These notes follow a small designed protein, a minibinder, against a DUF3887 domain-containing protein from Eubacteriales; DUF stands for "domain of unknown function". The chemical problem is a mixed one. The target offers a greasy groove between helices, an exposed strand edge whose backbone can still form hydrogen bonds, and a rim of polar and charged side chains. A binder has to satisfy all three at once. Every structure and every binding effect described here is computed; none has been measured in a laboratory.

Target sequence: MKKAAAALLCAALLLTAACSSQAFEFDEDAAVSAAKDVIDLVYVLDFDAIYGLFREDVRELVTAESLEAAIAPIMDQSGAFVEHKKAQAVAHNDKQFGEIIIVGVQTKYENETLTYTISFDRDFNLVGLYIQ

Starting binder sequence: MELLPIGIFNRKGGKKITALAALKKGDKKFPVRATFEDVDVDSLKELSSDEQIDFLEKKIKEKIKKGEELKEFNEKNNEEFKKLVEEVKKE

The two are predicted to dock like this:
Amino acid sequence: MKKAAAALLCAALLLTAACSSQAFEFDEDAAVSAAKDVIDLVYVLDFDAIYGLFREDVRELVTAESLEAAIAPIMDQSGAFVEHKKAQAVAHNDKQFGEIIIVGVQTKYENETLTYTISFDRDFNLVGLYIQ
Amino acid sequence: MELLPIGIFNRKGGKKITALAALKKGDKKFPVRATFEDVDVDSLKELSSDEQIDFLEKKIKEKIKKGEELKEFNEKNNEEFKKLVEEVKKE
Repeated sequence: MKKAAAALLCAALLLTAACSSQAFEFDEDAAVSAAKDVIDLVYVLDFDAIYGLFREDVRELVTAESLEAAIAPIMDQSGAFVEHKKAQAVAHNDKQFGEIIIVGVQTKYENETLTYTISFDRDFNLVGLYIQ
Repeated sequence: MELLPIGIFNRKGGKKITALAALKKGDKKFPVRATFEDVDVDSLKELSSDEQIDFLEKKIKEKIKKGEELKEFNEKNNEEFKKLVEEVKKE
């Protein structure tokens, strides 16, 4: 039974640290770079910019205010940015969002290391953003 | 009703989860922000993706049945959202 949004699958893939077979070909270096750019926007709390990166259909389901409410408290406790660490990407066919690239990035801050799961379509429009 | 997550936000060792999601019914999607304060985040991570979605759906339905407010962002669907809320309360 497949209820899961594709974005939750990325947390499991990061934990395995192994690339599985890809649903389609994609530029992994470009996907990882795009994900790090999103994470950099999170650090500077530019939720208007992040909102603008969402695919148009997803922009109807979030606001800059809702992103701020969910994310800013985490950044308040993380401390200064140190570095982006491990990153991996996989291609997935999602029932709801179509062909998506799921990127996992570990980012180290002064007080903790966070795992980001960031989903894009093939044109690098944002369809999901997860922090744990 | 089906849950479509857009983002889930928590910290390692924490007990708070915030979800940005849509509640789907048919062709309609109702954006919500839901926060849960007493969730064992580490235990949730041990679940499969399907199980995590099922858990969040259950928590959102419990919040609705208790009459707790969900932030709804798409005002053009207010009457349809009210119908969905009443259907969930009757479950």

On the target, the greasy part comes from helix residues such as V58, L61, L67, A70 and I71. The strand edge runs from V127 to Q132, and Q77, Q96 and E112 supply polarity. The target's N-terminal stretch, M1 to L9, lies close by.

The binder's first strand lies along that edge. The backbones of I6, I8 and N10 hydrogen-bond with the target's L129 and I131, while the side chains of L4, I6, I8 and F9 pack on the target. L20 on strand 2 adds to the greasy contact, R11 reaches Q77, and helix 2 sits near the target's N-terminal stretch. We change this working design a little at a time and keep a mutant only when it is predicted to bind better.

Now, when it comes to G7->T, predicted binding to the target gets far worse, and the working design stays as it is. G7, on strand 1, only brushes the target's L129 and Y130. With T7 the model finds no docking it trusts, so there are no new contacts to read. Glycine has no side chain, and the likely trouble is the bulk that threonine adds against the target strand.

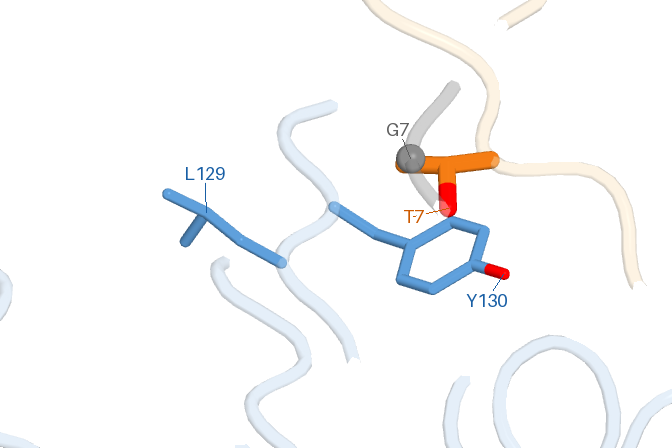
G7->T on the binder, laid onto the earlier design's pose, near target residues L129 and Y130, with the old side chain gray, the new one orange and the target blue. Here and below, any dashes link polar atoms that lie close in one sampled model; the text counts only contacts that most of the models share.

Entry note: the mutant carrying P5->W and N10->D is predicted to bind the target far less tightly than the working design, which we keep. P5 packs on the target's A5 and its backbone hydrogen-bonds to Y130; N10 pairs by backbone with I131 and packs on Q132. No reliable pose remains for the mutant. Tryptophan's bulk or aspartate's negative charge could be to blame, and the pair cannot tell us which.

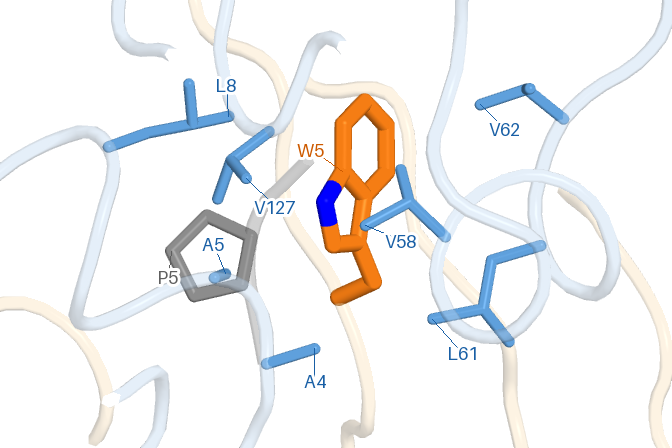
P5->W on the binder, with target residues including A5, L8, L61 and V62.

I8->Y with F73->Y, and their consequence for complex formation with the target: a large predicted loss, so neither edit is carried forward. I8 packs on the target's L8 and Y130 while its backbone pairs with I131; F73, in a loop, packs on S66. The modelled complex loses its definition in the mutant. Tyrosine is larger and more polar than isoleucine, which may suit the strand poorly, but F73->Y changes at the same time and the blame cannot be divided.

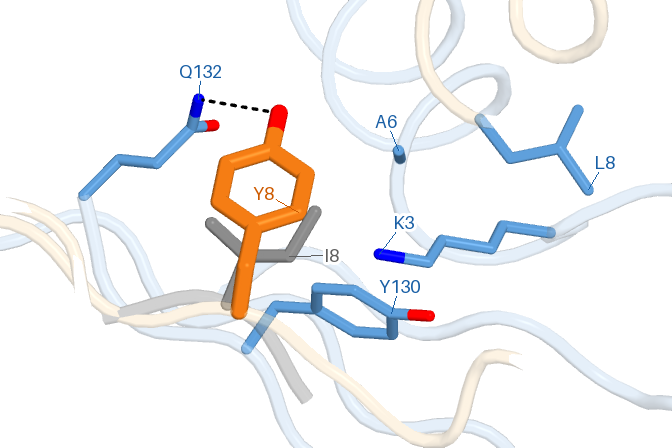
I8->Y on the binder, with target residues including L8, Y130 and Q132.

E72->V, the call: better, as a prediction, and this mutant becomes the working design. Residue 72 lies in a loop and has no steady contact with the target before or after the edit. The one recorded change is elsewhere, where binder D50 loses its hydrogen bond to the backbone of the target's K3. That is a loss, so the contacts do not explain the gain.

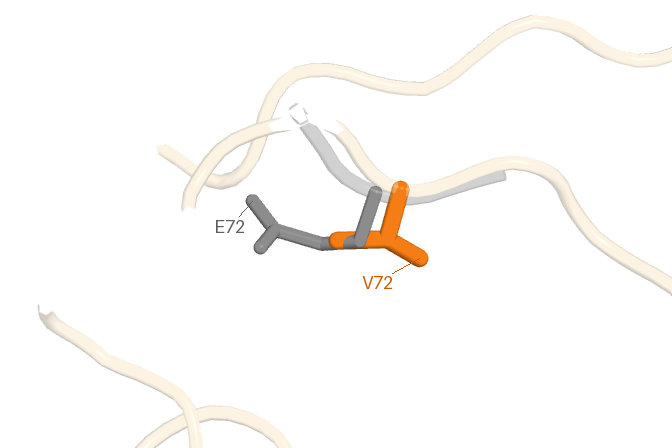
E72->V on the binder, where no target residue is close enough to be drawn.

Now, when it comes to E2->D, predicted binding to the target stays about where it was, and the working design is unchanged. E2, near the start of strand 1, has no steady target contact; D2 just grazes the target's K2. Binder I53 also picks up packing on A6 and L9. The edit keeps the negative charge and shortens the side chain by one carbon, so a small effect is unsurprising.

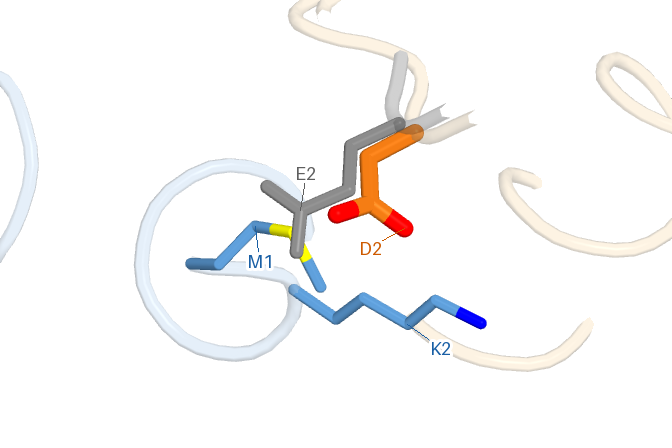
E2->D on the binder, with target residues M1 and K2.

Entry note: the R33->M mutant is predicted to bind the target about as tightly as the working design, which stays. R33, on strand 3, packs on the target's A69, and M33 does the same. The arginine makes no recorded salt bridge here, so its charge is probably not doing much for binding.

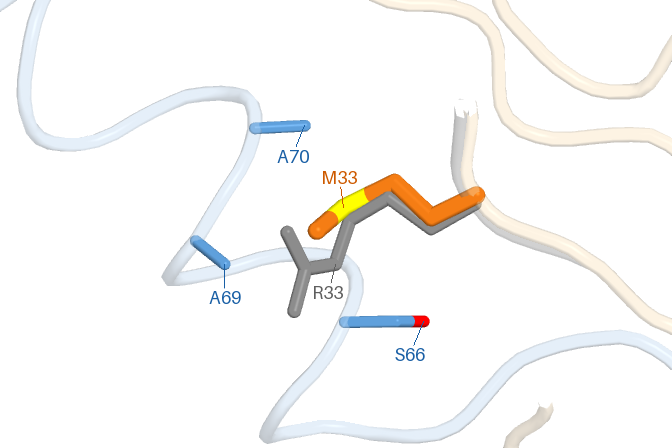
R33->M on the binder, with target residues S66, A69 and A70.

R11->L and its consequence for complex formation with the target: a large predicted loss, and the edit is dropped. In the working design R11 hydrogen-bonds to the target's Q77, packs on it, and forms a salt bridge with E112. With L11 there is no dependable pose. A greasy side chain probably suits this polar rim badly, although this mutant alone cannot show whether the salt bridge itself matters.

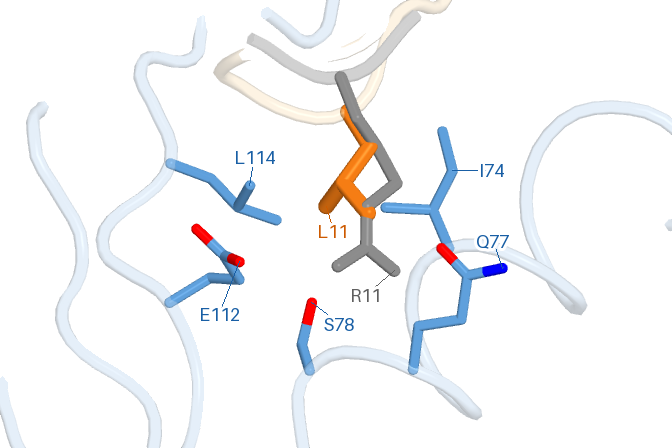
R11->L on the binder, with target residues including I74, Q77 and E112.

L20->N, the call: far worse, as a prediction, and the working design stands. L20, on strand 2, packs on the target's S66, L67 and A70. The asparagine mutant gives no pose worth interpreting. Asparagine is polar, and placing it against a largely greasy surface likely costs more than it returns.

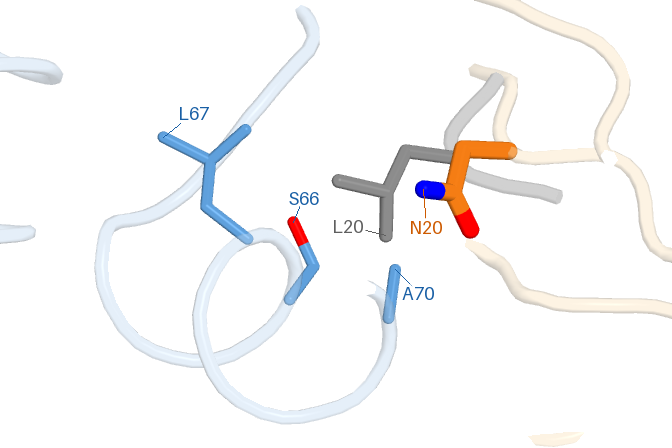
L20->N on the binder, with target residues S66, L67 and A70.

Now, when it comes to I6->L together with R33->Q, predicted binding to the target gets far worse, and neither edit is kept. I6 packs on the target's F54, V58, L61 and V62. L6 keeps L61, V62 and the backbone pairing with L129, but loses F54 and V58. Q33 only skims S66, A69 and A70, where R33 packed on A69. The poorer fit of L6 in the groove is a plausible cause, but the two edits are not separated.

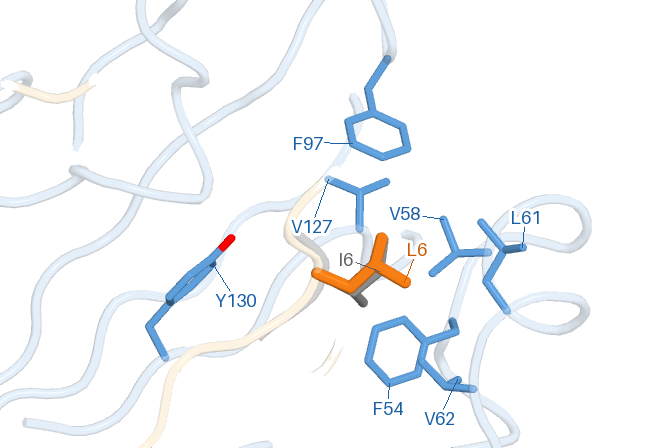
I6->L on the binder, with target residues including F54, V58, L61 and V62.

Entry note: the L20->V mutant is predicted to bind the target about as tightly as the working design, which we retain. Compare it with L20->N. V20 gives up L67 and A70, keeps S66 and gains V62, while binder I6 adds packing on F97. Valine is smaller than leucine but still greasy, and that shared character may be what the position needs.

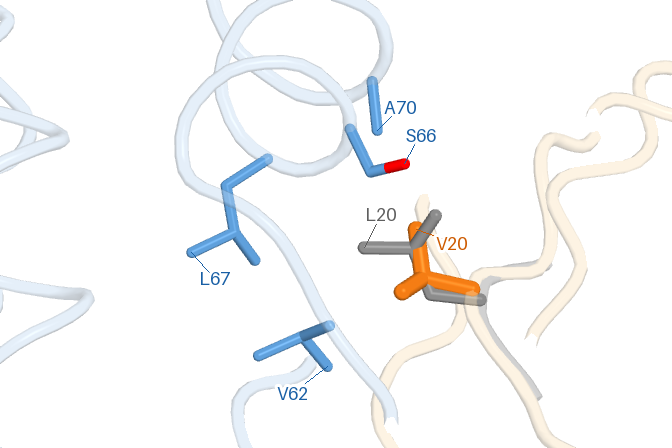
L20->V on the binder, with target residues V62, S66, L67 and A70.

F9->R and its consequence for complex formation with the target: a large predicted loss, so the phenylalanine stays. F9, on strand 1, packs on the target's A70, I71, L129 and I131, a wholly greasy set. The model cannot place the R9 mutant with confidence. Arginine brings a positive charge to a spot with no recorded partner for it, which is a likely reason.

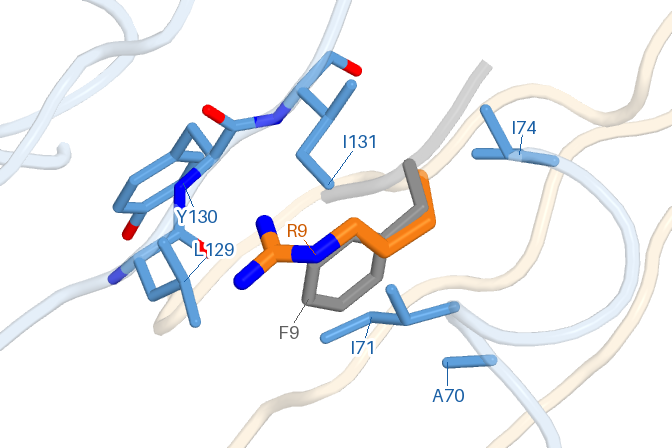
F9->R on the binder, laid onto the earlier design's pose, with target residues including A70, I71, L129 and I131.

I53->M, the call: no real difference, as a prediction, and the working design carries on. I53, on helix 2, packs on the target's A5, and M53 touches it only lightly. Both side chains are greasy, and the contact is small to begin with, so little seems to depend on the exchange.

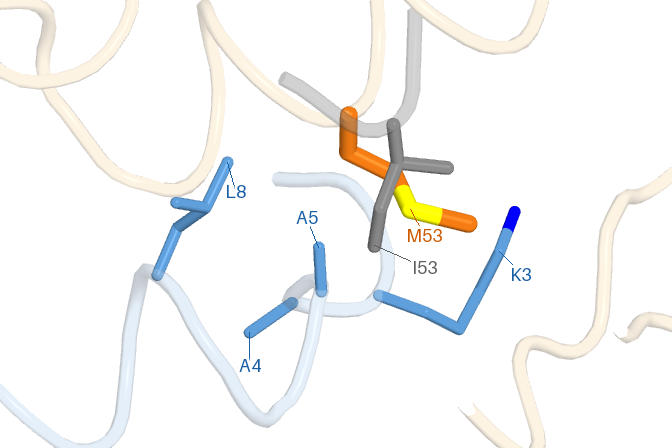
I53->M on the binder, with target residues K3, A4, A5 and L8.

Now, when it comes to R11->E, predicted binding to the target stays about where it was, and R11 is kept. This edit reverses the charge, and the hydrogen bond to Q77 and the salt bridge with E112 both go. E11 only grazes P73, I74 and Q77. Elsewhere, binder Q52 gains a hydrogen bond to the backbone of L9, and I53 loses its packing on A5. Set beside R11->L, this suggests that the position asks for a polar side chain more than for one particular salt bridge.

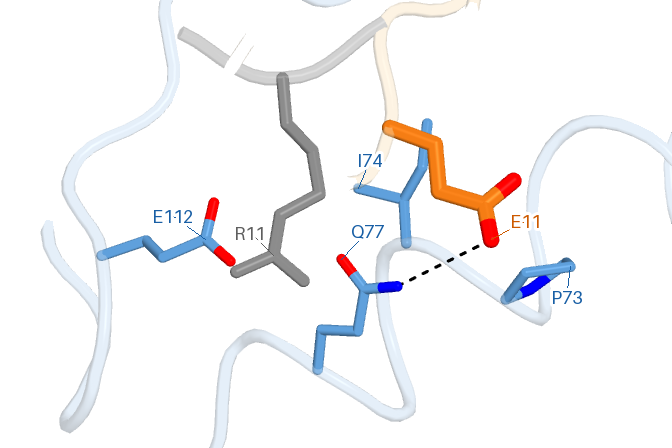
R11->E on the binder, with target residues P73, I74, Q77 and E112.

Entry note: the E57->D mutant is predicted to bind the target less tightly than the working design, which remains. Residue 57 is on helix 2, and neither the glutamate nor the aspartate holds a steady target contact. The charge is the same and only the length differs, so the contacts leave this loss unexplained.

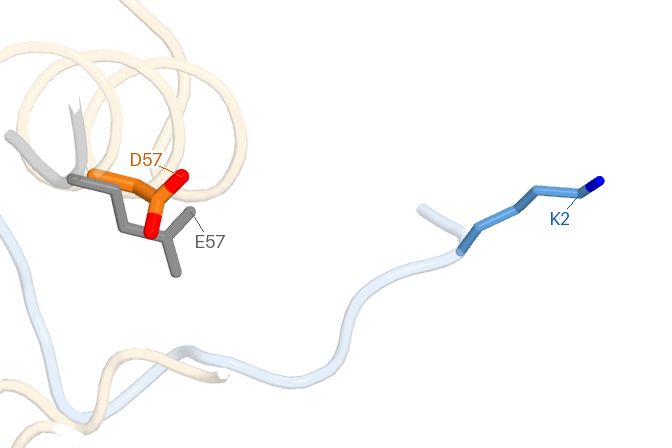
E57->D on the binder, with target residue K2.

L4->K and its consequence for complex formation with the target: a large predicted loss, and the edit is not adopted. L4, on strand 1, packs on the target's Q96 and F97. With K4 the predicted complex is no longer well defined. A charged side chain is probably a poor replacement for a greasy one beside aromatic F97.

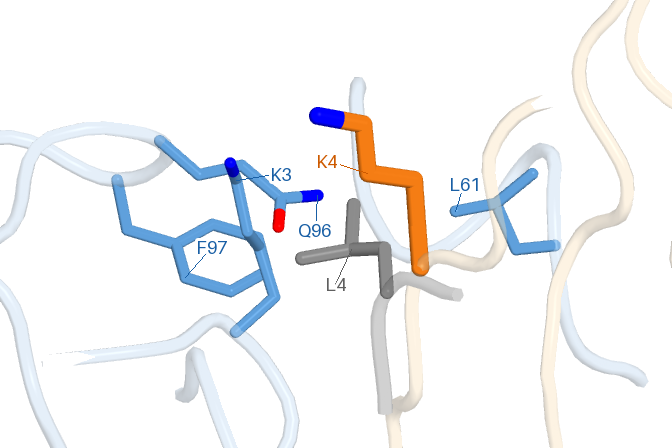
L4->K on the binder, with target residues K3, L61, Q96 and F97.

F9->L, the call: far worse, as a prediction, and F9 stays in the working design. The contacts at stake are again A70, I71, L129 and I131 on the target, and again no trustworthy pose emerges. Leucine is greasy, so greasiness alone does not seem to be enough. It is smaller than phenylalanine and has no aromatic ring, and that difference may be what counts.

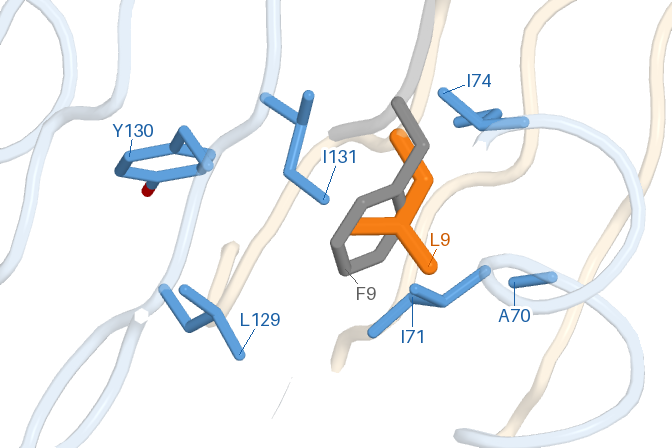
F9->L on the binder, with target residues including A70, I71, L129 and I131.

Now, when it comes to F9->I with K45->A, predicted binding to the target gets far worse, and the working design is untouched. This time there are contacts to read. I9 still packs on A70, I71 and I131 and adds I74, but it loses L129. A45 gives up K45's packing on Q132, N10 gains a hydrogen bond to Q132, and I53 loses A5. The smaller, ringless side chain at position 9 fits the pattern of F9->L, though K45->A may contribute.

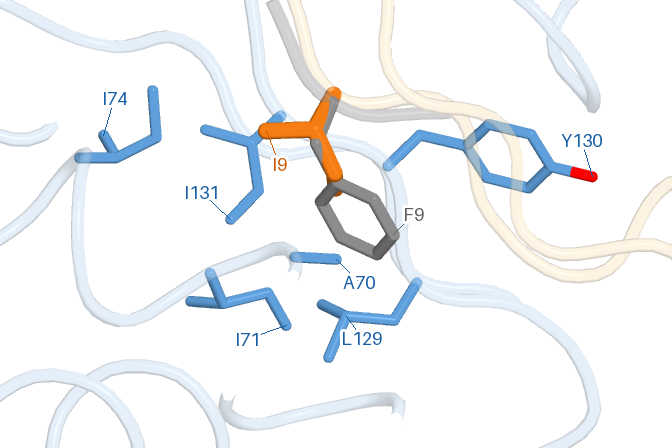
F9->I on the binder, with target residues including I71, I74, L129 and I131.

Entry note: the mutant carrying E2->D and N10->Y is predicted to bind the target more tightly than the working design, and it takes over that role. Y10 keeps the backbone pairing with I131 and the packing on Q132, and adds a hydrogen bond to Q132. D2 merely brushes K3. Since E2->D alone made little difference, the larger tyrosine with its extra polar contact is the likelier source of the gain, but N10->Y is never tested by itself.

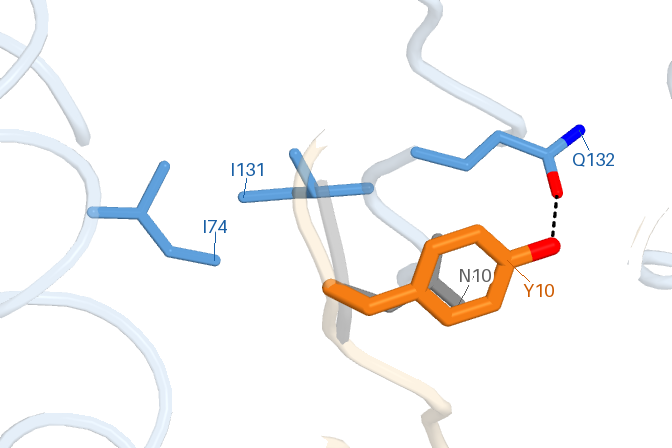
N10->Y on the binder, with target residues I74, I131 and Q132.

F73->L and its consequence for complex formation with the target: a predicted gain, so this mutant becomes the working design. F73 packs on the target's T63 and S66; L73 keeps only S66. Binder L20 also loses its packing on A70, while the neighboring N74 gains a hydrogen bond to the backbone of E60. The smaller leucine may leave room for that new bond, which would offset the lost packing.

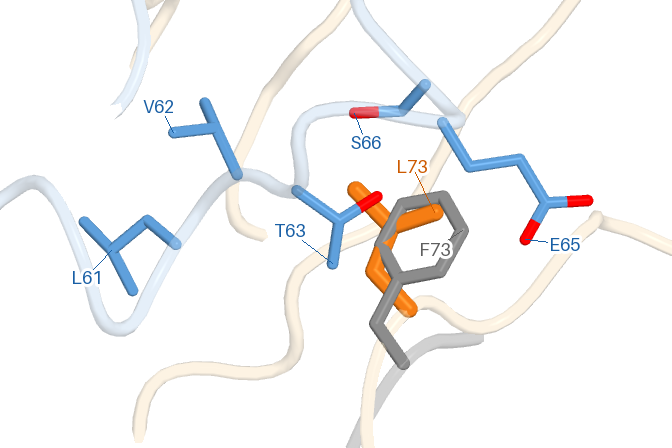
F73->L on the binder, with target residues including L61, T63 and S66.

That last mutant is the best design overall. It differs from the start by E2->D, N10->Y, E72->V and F73->L, and it is predicted to bind far better than the start, through an interface the model places with confidence.

Final binder sequence: MDLLPIGIFYRKGGKKITALAALKKGDKKFPVRATFEDVDVDSLKELSSDEQIDFLEKKIKEKIKKGEELKVLNEKNNEEFKKLVEEVKKE

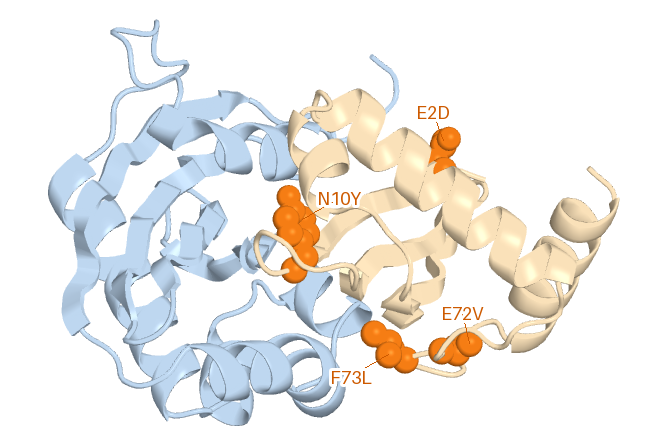
The whole final complex, with the target pale blue, the binder pale orange, and the side chains that differ from the start shown as orange spheres.

What does this target want from a binder? The predictions favor a first strand that pairs with the target's edge and keeps greasy side chains on the groove. Position 9 is the most demanding: phenylalanine is favored, leucine and arginine each fail alone, and isoleucine fails in company with K45->A. Position 4 favors leucine over lysine, and position 7 favors glycine over threonine. Positions 5, 6 and 8 are best left as proline, isoleucine and isoleucine, but more tentatively, because their edits were tested only in pairs.

On strand 2, position 20 accepts leucine or valine but not asparagine, so it needs a greasy side chain of flexible size. At the polar rim, position 11 tolerates arginine or glutamate but not leucine, and position 10 appears to favor tyrosine near Q132. In the loop, position 73 favors leucine over phenylalanine. Positions 2, 33 and 53 tolerate the single edits tried there. The preferences for valine at 72 and for glutamate over aspartate at 57 are predicted too, but the contacts give no reason for either.

The things to avoid are polar or charged side chains facing the groove, a greasy one at position 11, added bulk at position 7, and the assumption that one greasy residue can always replace another.